The target is a lipocalin-like domain-containing protein from Opitutaceae, possibly a single domain of it: MNEFGRQLQGTWALVRAELGGQPMPPEAAARVEIQFDAQGGYCVRFAGEITDAGRFTLTACAEGCDSPLQIALWGEIGTNTQRKLPGIVQLRGDRLRLCLALEGDAAPSEFSSKAGTAHYLVTYRRGTH

The starting design is a 118-residue nanobody: QVQLVESGGGLVQPGGSLRLSCAASGFTFIWYAMNWYRQVPGQGLEWVTSISTTGRANYADSVKGRFTVSRDNPKSTVSLQMNSLKPEDTGVYYCMAKLLYSFSVKHWGQGTQVTVSS

Numbering runs sequentially along each chain, with no antibody scheme. Every structure and outcome here is predicted, and none has been measured.

In CDR1, Trp31 lies against target residues 17–19, 23–25 and Tyr120, hydrogen bonding to the backbone of Gln22 and Pro23. In CDR2, Thr54 hydrogen bonds to the target's Glu103, while Arg56 sits beside the like-charged target Arg83. CDR3 covers the target's Val44, Phe46, Thr51 and Asp52. Each variant is made from and compared with the reference, the best design so far.

Problem. What does Trp31Lys + Leu100Tyr + Tyr101Arg do to the starting design?

Solution. Computed binding goes down sharply, and no reliable pose emerges. Two well-packed aromatic rings give way to flexible, charged chains, a plausible cause, though the three mutations cannot be separated.

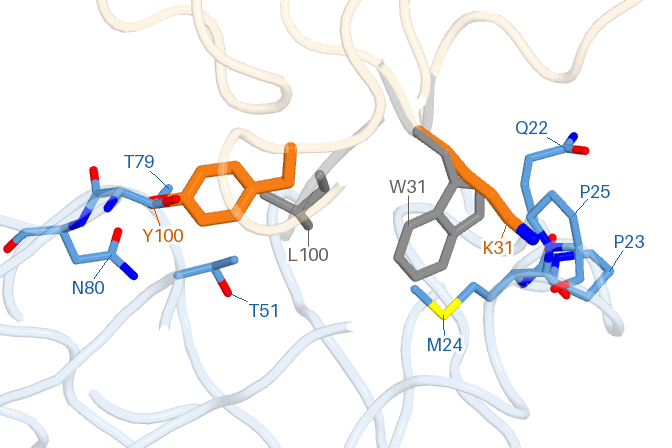
Trp31Lys and Leu100Tyr laid onto the earlier pose near target Pro23, Met24 and Thr79, with old side chains gray, new ones orange and target residues blue. Here and below, any dashes link polar atoms that lie close in one sampled model; some don't hold up in repeat predictions, and the text doesn't count them.

Problem. How does Thr54Asp + Arg56Trp + Tyr101Arg + Ser102Met fare?

Solution. It is far inferior by the score, with no dependable placement. Asp54 would put a negative charge beside the target's Glu103, and Tyr101 again loses its ring. Either could contribute.

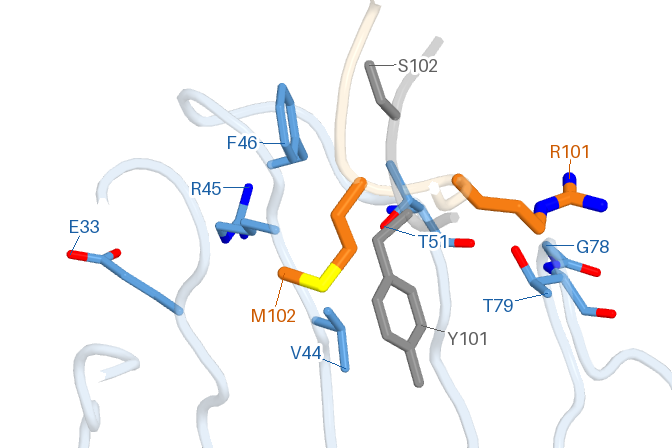
Tyr101Arg and Ser102Met laid onto the earlier pose near target Val44, Phe46 and Thr51.

Problem. What follows from Leu100Arg + Phe103Tyr + Ser104Thr in CDR3?

Solution. Computed binding goes up, and this becomes the reference. The mutated residues explain little: Arg100 only grazes the target, as leucine did, and positions 103 and 104 make no steady contact. The gain may be indirect, since Arg56 now forms a salt bridge with the target's Glu103 and Trp31 also packs against its Gln22.

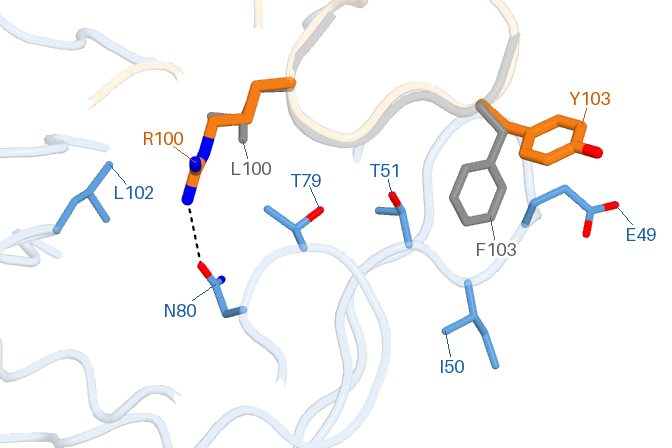
Phe103Tyr and Leu100Arg near target Thr51, Thr79 and Asn80.

Problem. What is the effect of Thr28Asn + Trp31Leu + Thr54His + Arg56Glu?

Solution. The predicted effect is strongly negative, and the pose is uncertain. Leucine cannot reproduce Trp31's broad face or ring hydrogen bonding, and Glu56 would face the target's Glu103 with like charge. The blame may be shared.

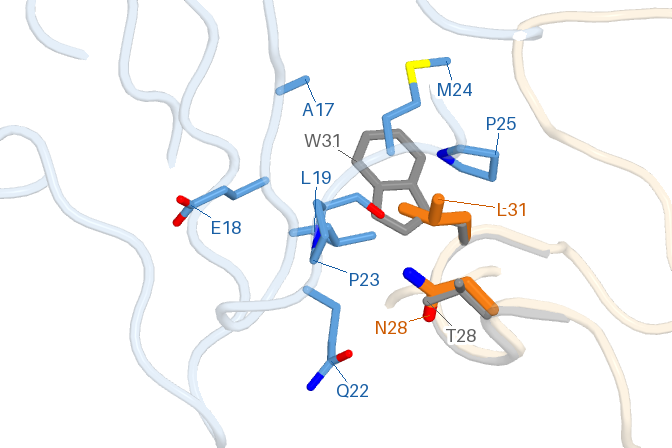
Trp31Leu and Thr28Asn laid onto the earlier pose near target Leu19, Gln22 and Pro23.

Problem. How does Thr54Gly + Arg56Lys + Leu99Val + Tyr101Asn compare?

Solution. By the score it is much inferior, and it finds no convincing pose. All four side chains shrink, presumably sacrificing Thr54's hydrogen bond to target Glu103 and some of the packing of Leu99 and Tyr101 around target Phe46.

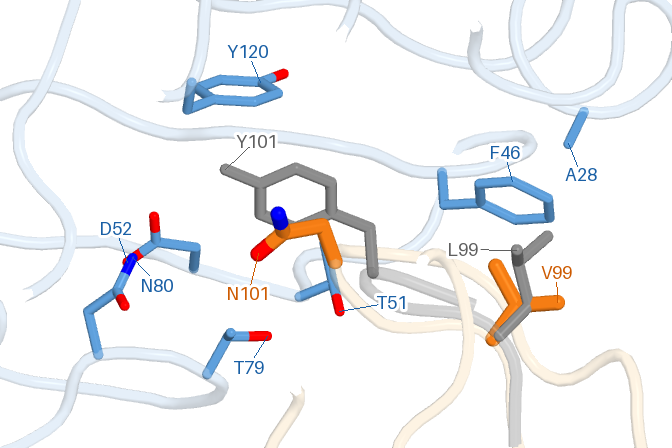
Tyr101Asn and Leu99Val laid onto the earlier pose near target Phe46, Thr51 and Thr79.

Problem. What does Arg100Tyr do alone?

Solution. The predicted effect is positive, and Tyr100 is carried forward. Where arginine brushed the surface, tyrosine rests against the target's Thr79 and hydrogen bonds to its Asn80. A ring with a polar tip appears to suit this loop.

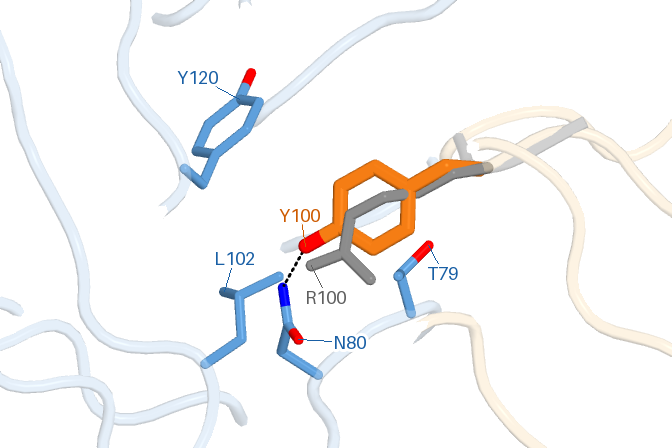
Arg100Tyr near target Thr79, Asn80 and Leu102.

Problem. Where does Arg56Lys + Tyr100Arg + Ser102Pro + Tyr103Thr lead?

Solution. The variant is superior by the score and becomes the reference. The pose shifts. Pro102 leaves serine's place on target Phe46 to pack against Met24 and Val32, with a backbone hydrogen bond to Thr51, while Thr103 takes over Phe46. Arg100 now hydrogen bonds to the target's Asn80 and Leu102 backbone despite nearby Arg83, so a residue's worth seems to depend on the pose. Lys56 sits clear of Arg83, and Tyr32 and Ser52 gain hydrogen bonds to target Glu27 and Glu103, respectively.

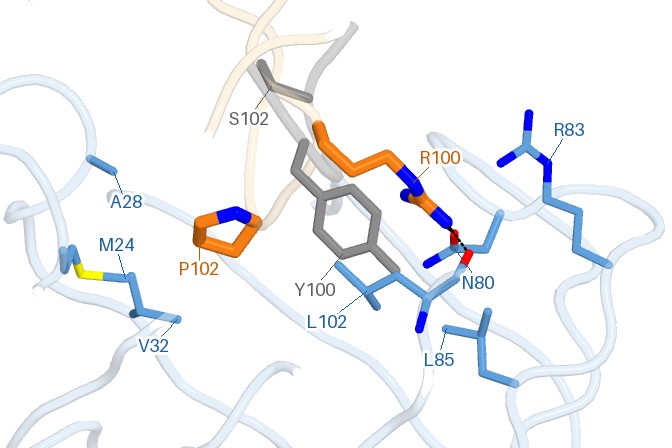
Tyr100Arg and Ser102Pro, with the old binder laid onto the new pose, near target Met24, Val32 and Asn80.

Problem. What happens with the reversion Pro102Ser?

Solution. Computed binding falls steeply. Serine returns to the target's Phe46, abandoning Met24 and Val32, and the hydrogen bonds from Tyr32, Ser52 and Thr54 to the two target glutamates disappear. This isolates proline's importance: its rigid ring probably shapes CDR3 in a way that seats the other loops too.

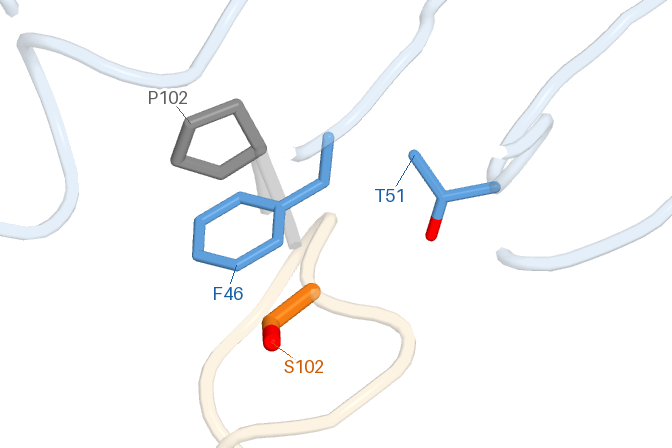
Pro102Ser, with the old binder laid onto the new pose, near target Phe46 and Thr51.

Problem. How does Ile30Phe + Thr53Gly + Leu99Phe + Tyr101Phe perform?

Solution. The predicted effect is heavily negative. The phenylalanines add packing, including on target Leu19, Pro25 and Leu102, but Phe101 lacks the hydroxyl to hydrogen bond with target Asp52, and Tyr32 loses its bond to target Glu27. Extra nonpolar contact apparently fails to compensate.

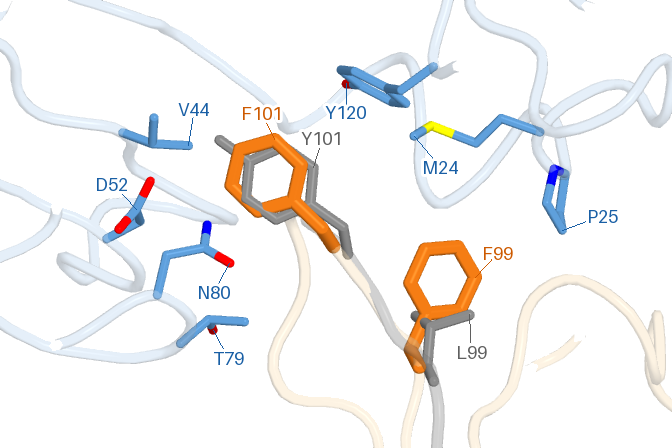
Tyr101Phe and Leu99Phe near target Pro25, Asp52 and Tyr120.

Problem. What comes of Pro102Ile?

Solution. It is far inferior by the score, and the complex cannot be modelled with confidence. Isoleucine is hydrophobic enough for the target's Met24 and Val32, suggesting that proline's shape and backbone constraint are what count.

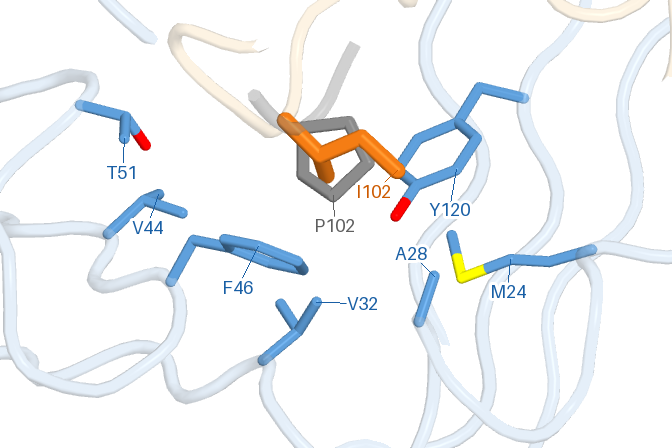
Pro102Ile near target Met24, Val32 and Thr51.

Problem. What does Leu99Phe do by itself?

Solution. Computed binding goes down. Leucine scarcely met the target, whereas phenylalanine presses on its Met24 and Pro25. The bulk seems to displace CDR1: Thr28, Ile30 and Tyr32 lose contacts with target Gln22, Gly20 and Glu27, respectively. The drop is milder than in the earlier combination, so the other mutations there probably added harm.

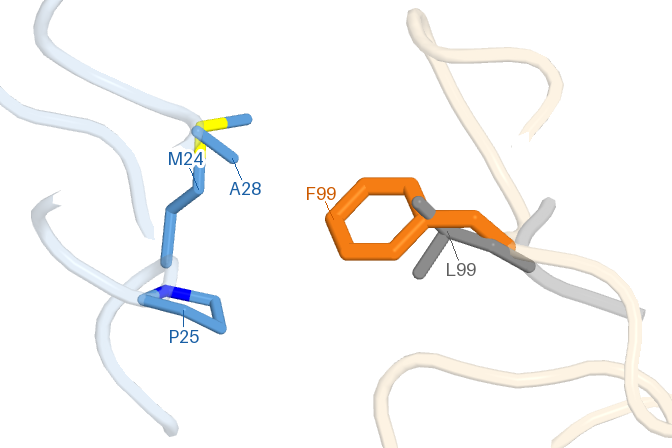
Leu99Phe near target Met24, Pro25 and Ala28.

Problem. How does Tyr32Phe + Thr53Asn + Thr54Leu + Tyr101Trp fare?

Solution. The score marks it as greatly inferior, with no trustworthy pose. Three hydroxyls vanish from residues that hydrogen bonded to the target's Glu27, Glu103 and Asp52, a likely but collective explanation.

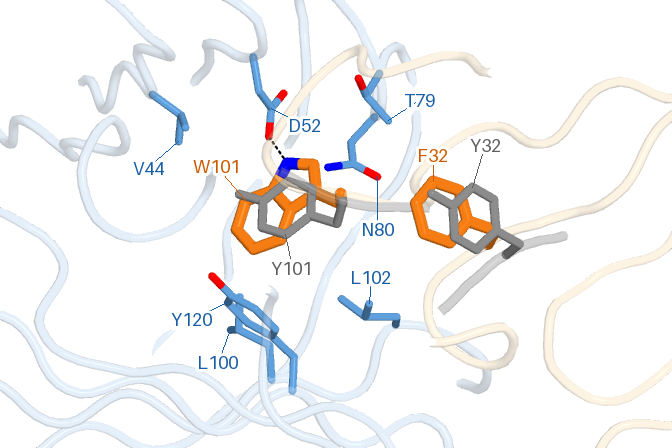
Tyr101Trp and Tyr32Phe, with target Asp52, Asn80 and Tyr120 drawn.

Problem. What results from Thr53Arg + Thr54Arg + Thr103Val?

Solution. Computed binding drops a long way, and the placement is unresolved. Arginine could pair with the target's Glu103, but two may be too bulky where Thr54 fitted against target Thr117 and Ala118. Valine's effect at target Phe46 cannot be distinguished.

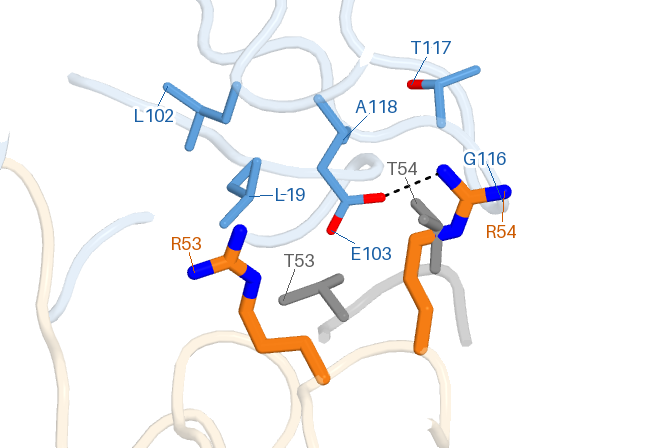
Thr54Arg and Thr53Arg near target Glu103, Thr117 and Ala118.

Problem. What about Ser52Arg?

Solution. The predicted effect is large and negative. Serine hydrogen bonded to the target's Glu103; arginine merely lies against it and approaches the positive Arg83. Arg100 also loses its bond to target Asn80. Crowding and repulsion are both plausible.

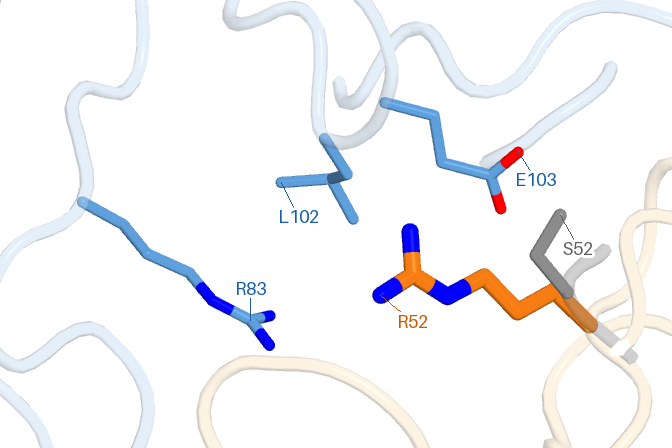
Ser52Arg near target Arg83, Leu102 and Glu103.

Problem. How does Pro102Trp compare?

Solution. It is much inferior by the score and yields no credible pose. Tryptophan gives up proline's constraint and is probably too large for the space by target Met24 and Val32.

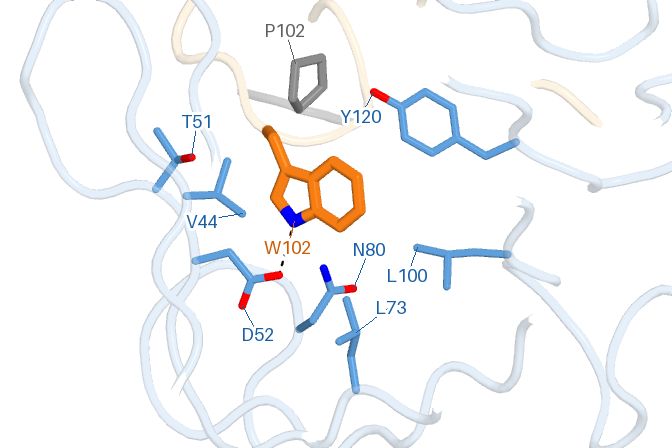
Pro102Trp near target Val44, Thr51 and Tyr120.

The best design overall differs from the start by Arg56Lys + Leu100Arg + Ser102Pro + Phe103Thr + Ser104Thr. It is far superior by the score, with a confidently predicted interface: QVQLVESGGGLVQPGGSLRLSCAASGFTFIWYAMNWYRQVPGQGLEWVTSISTTGKANYADSVKGRFTVSRDNPKSTVSLQMNSLKPEDTGVYYCMAKLRYPTTVKHWGQGTQVTVSS

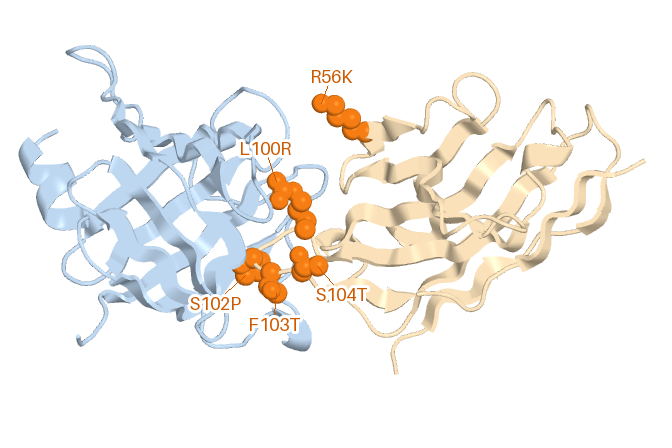
The final complex, with the target pale blue, the binder pale orange and side chains that differ from the start as orange spheres.

Against this target, the predictions most clearly favor proline at binder position 102, against the target's Met24 and Val32, and a small hydrogen-bonding serine at 52, beside its Glu103. They also favor keeping Trp31 across the target's 18–25 stretch, and the hydroxyl-bearing Tyr32, Thr54 and Tyr101 at its Glu27, Glu103 and Asp52, although these four were only changed in combinations. Position 100 appears to need a long side chain that hydrogen bonds to target Asn80: tyrosine in the earlier pose, arginine in the final one. The predictions disfavor replacing Pro102, placing phenylalanine at 99, crowding CDR2 with arginines and trading the hydrogen bonds to target acids for extra hydrophobic packing.